Reshaping a minibinder against a Fictibacillus SCP2 domain-containing protein

Our target is an SCP2 domain-containing protein from Fictibacillus.

Here is the target sequence: MLNVSFWENQIARSPYLPLFGIRERPTFHIESERTVIIRYKEGTVPMKISISGDSRDLSLLFEGKEKLSKLLRESRIEFDGAFKQRLKWEAVLFLASQWEELKTTVLFSK

And here is the starting minibinder, 80 residues long: SKLEIILALIPAMVALFLEDEEEEEEEEEEEIEEIKERVESALSSSSSVEEALEIARGYLSEIFGPEKAEKIIEKIKELL

The two are predicted to dock like this:
């Protein structure tokens, strides 16, 4: 089961988004249980990427447990977006494991 | 860990510096991905932050040359 709202909230709290000029909260939207669409702004420029895969691989990716490039190389997900955006989002998503683990621990303890 | 942070930051810093260079060639993308995979493999055997930064310097030097690679490494150190 995809928990898009949880991933959106975790990513929105990442201290690394401003590094890439993303200062407003990105929005995550899911289509057909297998495609996550991320809309955001770099500065004032509206941007969109999409990531498609089965629910397990998407969960691994968005929880920072598996790298975007590895999942792409193994043909487990598809990425639609510019190359530079792929590099940026690989970092944002992989670093989420550091932030997400702290958040998950707090949530589970309550 | 700091090693995982370094691993994740390197491709992001490449993307950031590529925007400043205004480069848009598709062949460059494949070359960068190949170099990235080679460096990621080498980093998996690293046991220290200093060793990881030296490997990253090599990767960045292949893409941007040694002068710019040093600037990028300094920026990465500021983010750690």
């Amino acid at each position: 089961m995809l928990n898009v709202s949880f991933w959106e909230n975790q990513i929105a709290r990442s201290p690394y988004l401003p590094l890439f000029g993303i200062r407003e909260r990105p929005t995550f939207h899911i289509e057909s249980e297998r495609t996550v669409i991320i809309r955001y702004k770099e500065g004032t420029v509206p941007m969109k990427i999409s990531i498609s895969g089965d629910s397990r691989d998407l969960s691994l990716l968005f929880e920072g447990k598996e790298k975007l490039s590895k999942l792409l190389r193994e043909s487990r997900i598809e990425f639609d977006g510019a190359f530079k955006q792929r590099l940026k989002w690989e970092a944002v998503l992989f670093l989420a494991s550091q932030w997400e683990e702290l958040k998950t621990t707090v949530l589970f303890s309550k | 860990s700091k090693l995982e942070i370094i691993l994740a930051l390197i491709p992001a810093m490449v993307a950031l510096f590529l925007e400043d260079e205004e480069e848009e060639e598709e062949e460059e993308e494949e070359e960068i991905e190949e170099i990235k995979e080679r460096v990621e493999s080498a980093l998996s055997s690293s046991s220290s932050v200093e060793e990881a930064l030296e490997i990253a310097r090599g990767y960045l030097s292949e893409i941007f040359g040694p002068e710019k690679a040093e600037k990028i490494i300094e920026k990465i150190k500021e983010l750690l």

Every complex we discuss is a computed model, and every binding outcome is a prediction drawn from such models, not a measurement.

We begin with two substitutions in the binder, L18Y and K36R. L18, in helix 1, rests against the target's K84 and shares a backbone hydrogen bond with it. K36, in helix 2, hydrogen bonds to target S69 and forms a salt bridge with E90. Predicted binding stays about the same, so the starting sequence remains our working design. The variant cannot be placed reliably on the target, which leaves its contacts unknown.

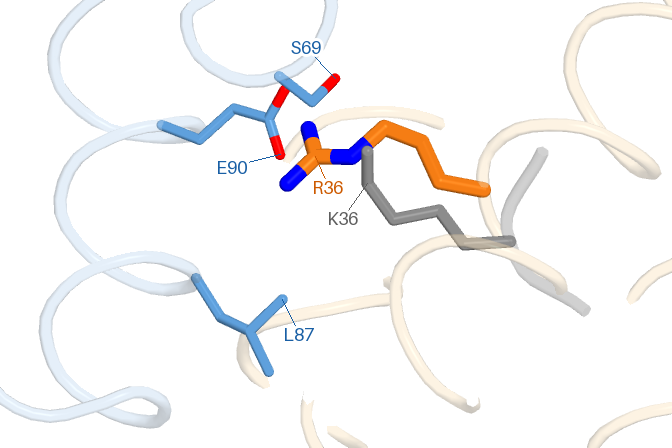
K36R near target S69, L87 and E90, with the variant laid onto the earlier pose; in close-ups the old side chain is gray, the new one orange and target residues blue. Each close-up shows one of several predicted models, with close polar atoms joined by dashes; the text counts only contacts that most of the models share.

Next come I5T and P11V, both in helix 1. I5 only grazes target L95, and P11 only grazes target L87. The pair is expected to help, and we carry both forward. T5 lightly touches target F94, L95 and Q98, while V11 settles against L87 and A91. Binder E4 now meets target F94, and binder K36 trades its bond to target S69 for contact with L87. Added nonpolar contact may explain the gain, though we cannot credit either substitution alone.

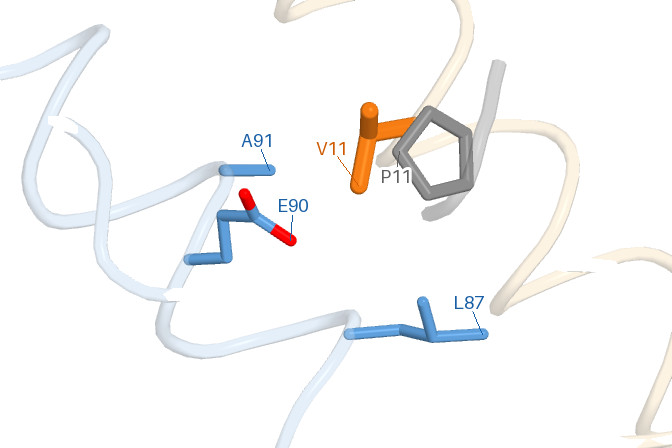
P11V with target L87, E90 and A91.

In helix 2, we try I32Y and E37A. I32 lies against target F83, and E37 lies along target R73, forming a salt bridge. This variant is predicted to bind far more weakly and is dropped. It has no dependable modeled position, but crowding at F83 and loss of the charge pair are both plausible causes.

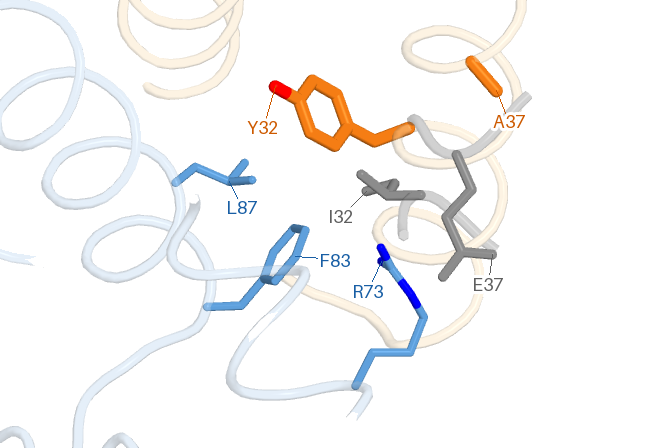
I32Y and E37A with target R73, F83 and L87.

Our next step is A12G, in helix 1, where the alanine's methyl group sits against target F20. Removing it is expected to help, and G12 joins the working design. The glycine just brushes target F20 and A91. Binder K36 regains its hydrogen bond to target S69, binder E33 is no longer close to the like charge of target E90, and binder V11 loses its contact with target A91. Perhaps space is tight here, and the helix seats better without a side chain.

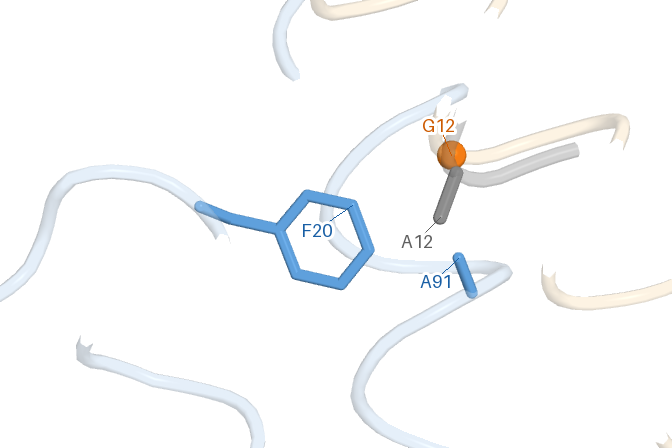
A12G with target F20 and A91.

Now consider E29R, a charge reversal at a helix 2 residue that leans on target F83. The prediction is essentially unchanged, and we keep E29. Arginine leans on the same ring, while binder E33 loses touch with it. Either side chain can presumably offer its methylene groups to F83, whatever the charge at its tip.

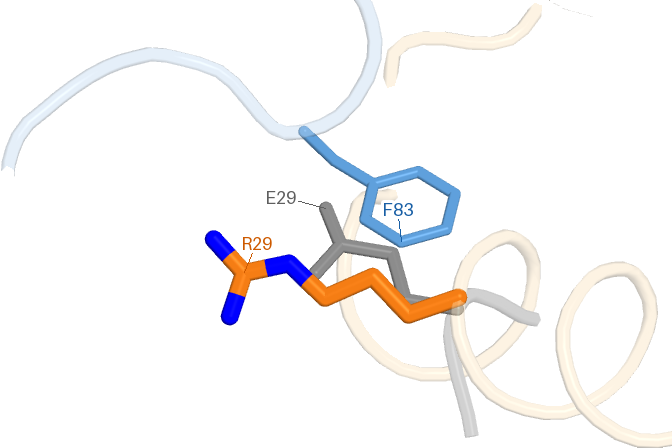
E29R with target F83.

Then we have E4R with E40L. E4, in helix 1, contacts target F94; E40, in helix 2, sits near another negative charge, target E90. Together these are expected to hurt badly, and neither is kept. Removing a repulsion might sound attractive, but with no trustworthy placement of the variant, the contacts cannot explain the result.

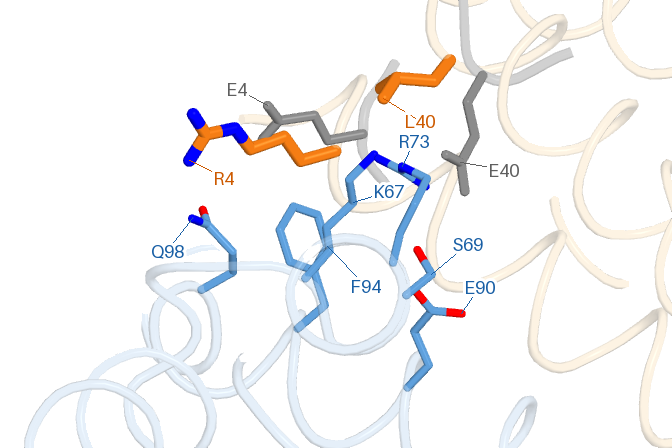
E4R and E40L with target K67, S69, R73, E90, F94 and Q98.

The following step combines L7F, L9V and E33L. In helix 1, L7 skims target K67 and L9 presses on target L95. In helix 2, E33 touches target F83 and forms a salt bridge with R86. Much weaker binding is predicted, so the working design stands. The new contacts are uncertain. Leucine cannot make that salt bridge, which may contribute, but the helix 1 changes could matter too.

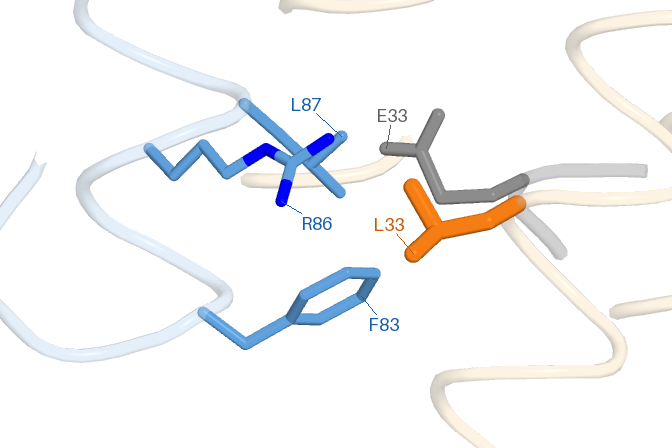
E33L with target F83, R86 and L87.

What about G12Y, A15I and K36Q? G12 lies just within reach of target F20 and A91, A15 nestles against target L87 and K88 a turn further along, and K36 bonds to target S69 and E90. The combination is expected to hurt greatly and is set aside. No clear binding arrangement emerges. Larger side chains may hold helix 1 away from the target, and glutamine gives up the charge that pairs with E90.

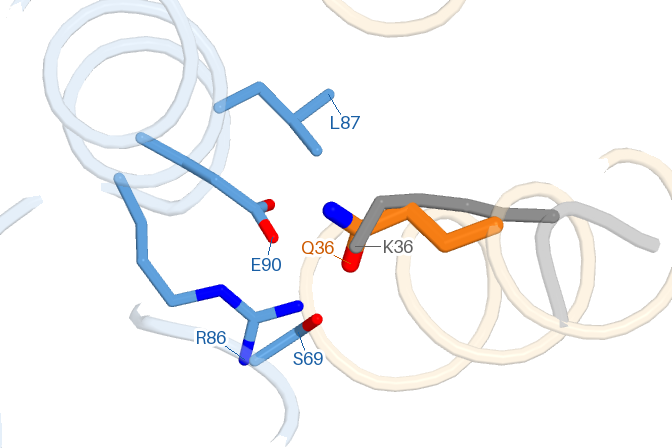
K36Q with target S69, R86, L87 and E90, the variant laid onto the earlier pose.

With E33D, we shorten the binder glutamate that contacts target F83 and pairs with R86. The variant is predicted to bind more weakly, so glutamate stays. Aspartate keeps the salt bridge but no longer reaches F83. That ring contact also disappears with E29R, at no evident cost, so the trouble may instead be a poorer geometry for the shorter charge pair.

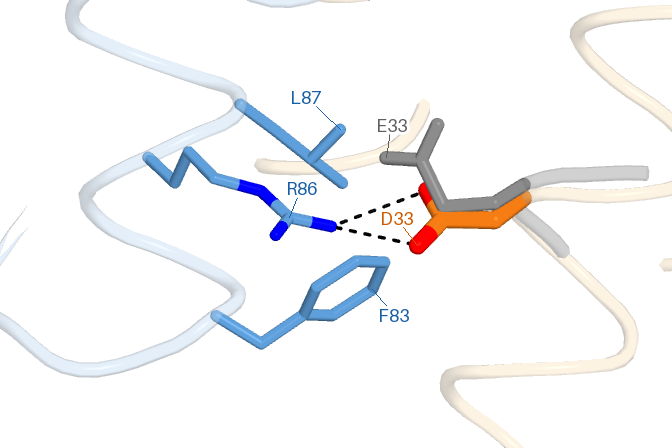
E33D with target F83, R86 and L87.

We turn to V11P and E78K. V11 rests on target L87, while E78, in helix 4, has no lasting contact with the target. Binding is predicted to be far weaker, and we take neither. The restored proline contacts target L87 and E90, and K78 stays out of the interface. Binder V14, A15 and E40 gain contacts with target L87, K84 and K67, respectively, while binder E4 leaves target F94. These contacts do not account for so large a loss.

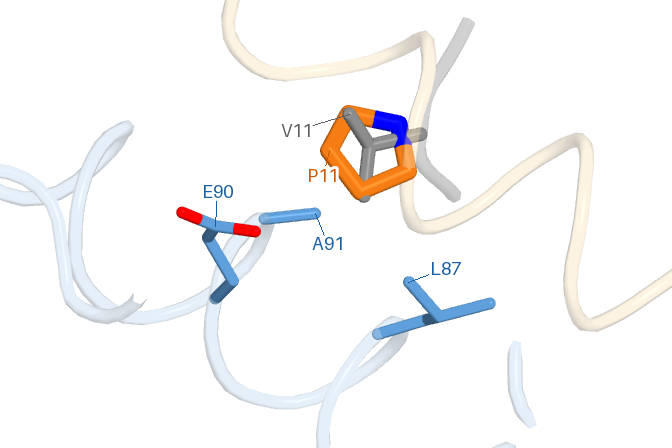
V11P with target L87, E90 and A91.

Also in helix 4, L79A trims a leucine that meets target L19. This is expected to make little difference, and we retain L79. Alanine hardly reaches L19. Elsewhere, binder E25 and I32 pick up target F83 and L87, while binder E33 and K36 let go of target F83 and S69. Either the leucine contributes little or these shifts compensate.

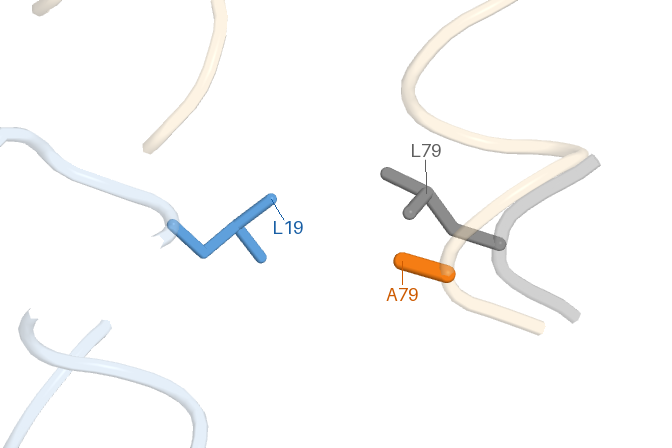
L79A with target L19.

Another step brings E24G, I32M and E33M. E24, in a loop, makes glancing contact with target K84. I32 and E33 both lie against target F83, with E33 also paired to target R86. The set is expected to hurt severely and is discarded. We have no reliable picture of this complex; the missing negative charge at position 33 is one suspect, and a more flexible loop is another.

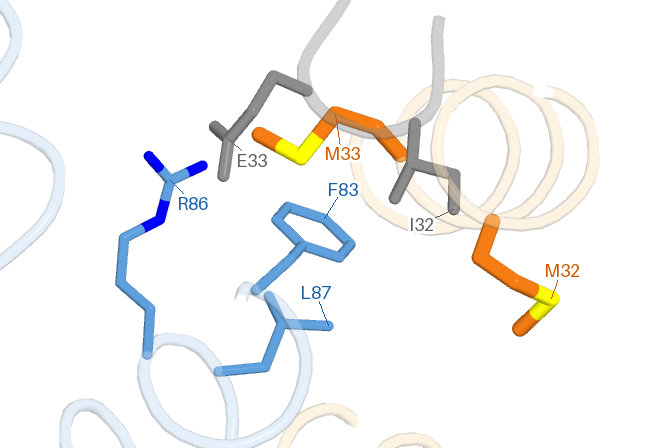
E33M and I32M with target F83, R86 and L87.

Take E33R on its own, reversing the charge of the binder residue that touches target F83 and pairs with R86. Weaker binding is predicted, and the working design is unchanged. R33 finds no stable partner, probably because R86 repels it. Binder E29 takes over the salt bridge, and binder E19 gains a backbone hydrogen bond with target K84, apparently without making up the loss.

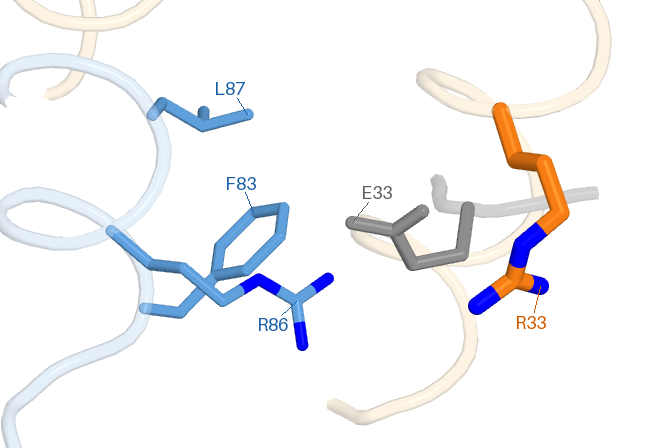
E33R with target F83, R86 and L87.

Back in helix 4, L79F puts an aromatic ring where leucine meets target L19. The substitution is expected to hurt, so we leave it behind. Phenylalanine contacts both Y16 and L19 of the target, so more contact need not mean a better fit. The rigid ring may disturb how the binder sits, though the contacts do not show this.

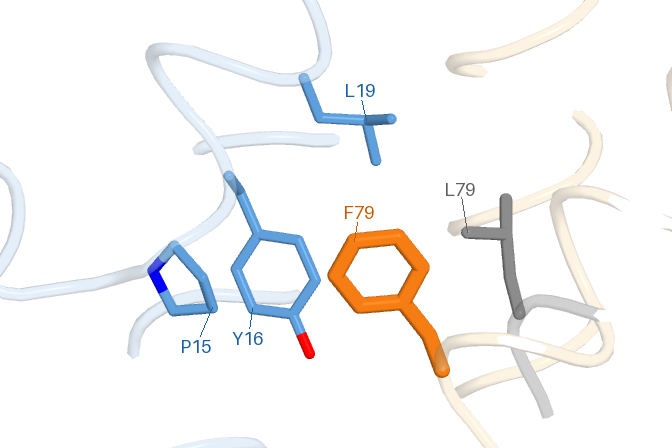
L79F with target P15, Y16 and L19.

Now we change helix 1 with A8G, V11P and V14I. A8 sits against target F94 and L95, V11 rests on target L87, and V14 only skims that same leucine. This variant is predicted to bind far more tightly and becomes the working design. G8 lightly touches target A91, F94 and L95, P11 contacts target L87 and E90, and I14 now presses on L87. Binder L9 gains target Y16. Meanwhile, binder E4 and E33 lose target F94 and F83, and E33 approaches the like charge of target E90.

Notice that V11P also appears, with E78K, in a variant predicted to bind far more weakly, so its company seems to matter. Less bulk at position 8 and more at 14 may let the helix lie more snugly, but we cannot separate their contributions.

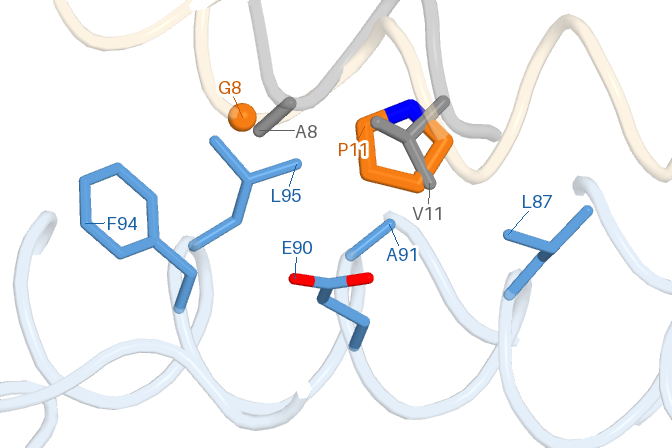
V11P and A8G with target L87, E90, A91, F94 and L95.

From there we try G12M and E37Q. G12 faintly touches target F20, L87 and A91, and E37 lies along target R73 in a salt bridge. The pair is expected to hurt a great deal and is not adopted. Methionine reaches target Y16, L19, F20 and A91, but binder M13 loses target L19. Q37 stays against R73 without the charge pairing. Bulk at position 12 may wedge the surfaces apart, the lost salt bridge may be costly, or both.

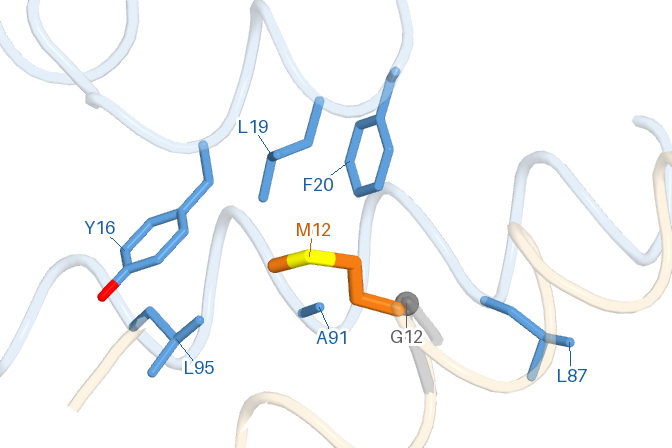
G12M with target Y16, L19, F20, L87, A91 and L95.

E28P changes a helix 2 residue that has no consistent target contact. Predicted binding holds about level, and we keep E28. Proline makes no steady contact either, although binder E24 loses a salt bridge to target K84. Proline often disrupts helices, but may be tolerated this near the start of one.

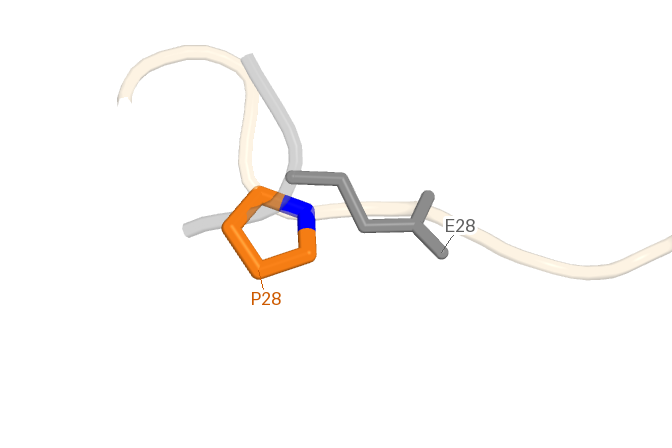
E28P, with no target residue close enough to be drawn.

That leaves the design from the A8G, V11P and V14I step as our overall best. It carries I5T, A8G, A12G and V14I, with position 11 back at its original proline. Its interface is modeled with confidence, and it is predicted to bind far more tightly than the start.

Here is its sequence: SKLETILGLIPGMIALFLEDEEEEEEEEEEEIEEIKERVESALSSSSSVEEALEIARGYLSEIFGPEKAEKIIEKIKELL

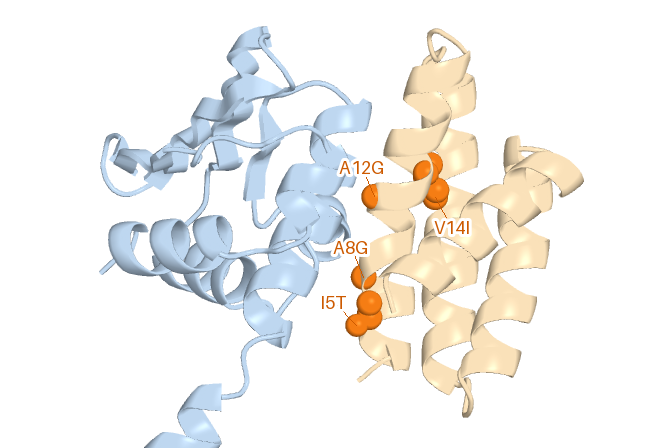
The whole final complex, with the target pale blue, the binder pale orange and the side chains that differ from the start as orange spheres.

So what does this target want from a binder? Along helix 1, the predictions favor nonpolar side chains interspersed with very small residues. Binder L7 and L9 cover target F94, L95 and Y16; binder P11, I14 and A15 gather around target L87; and binder M13 and L16 meet target L19. Glycine at 12 is favored on its own evidence, whereas T5, G8 and I14 are supported only in combinations.

Around that patch, the predictions favor complementary charges. Binder E19, E24, E33, K36, E37 and E40 pair with target K88, K84, R86, E90, R73 and K67, respectively, while binder E29 and I32 lie against target F83. The clearest preference is for glutamate at 33, over both aspartate and arginine.

The predictions argue against phenylalanine at binder position 79. Less directly, since these changes come with others, they also warn against bulk at 12, replacing I32 and removing the charge at 37.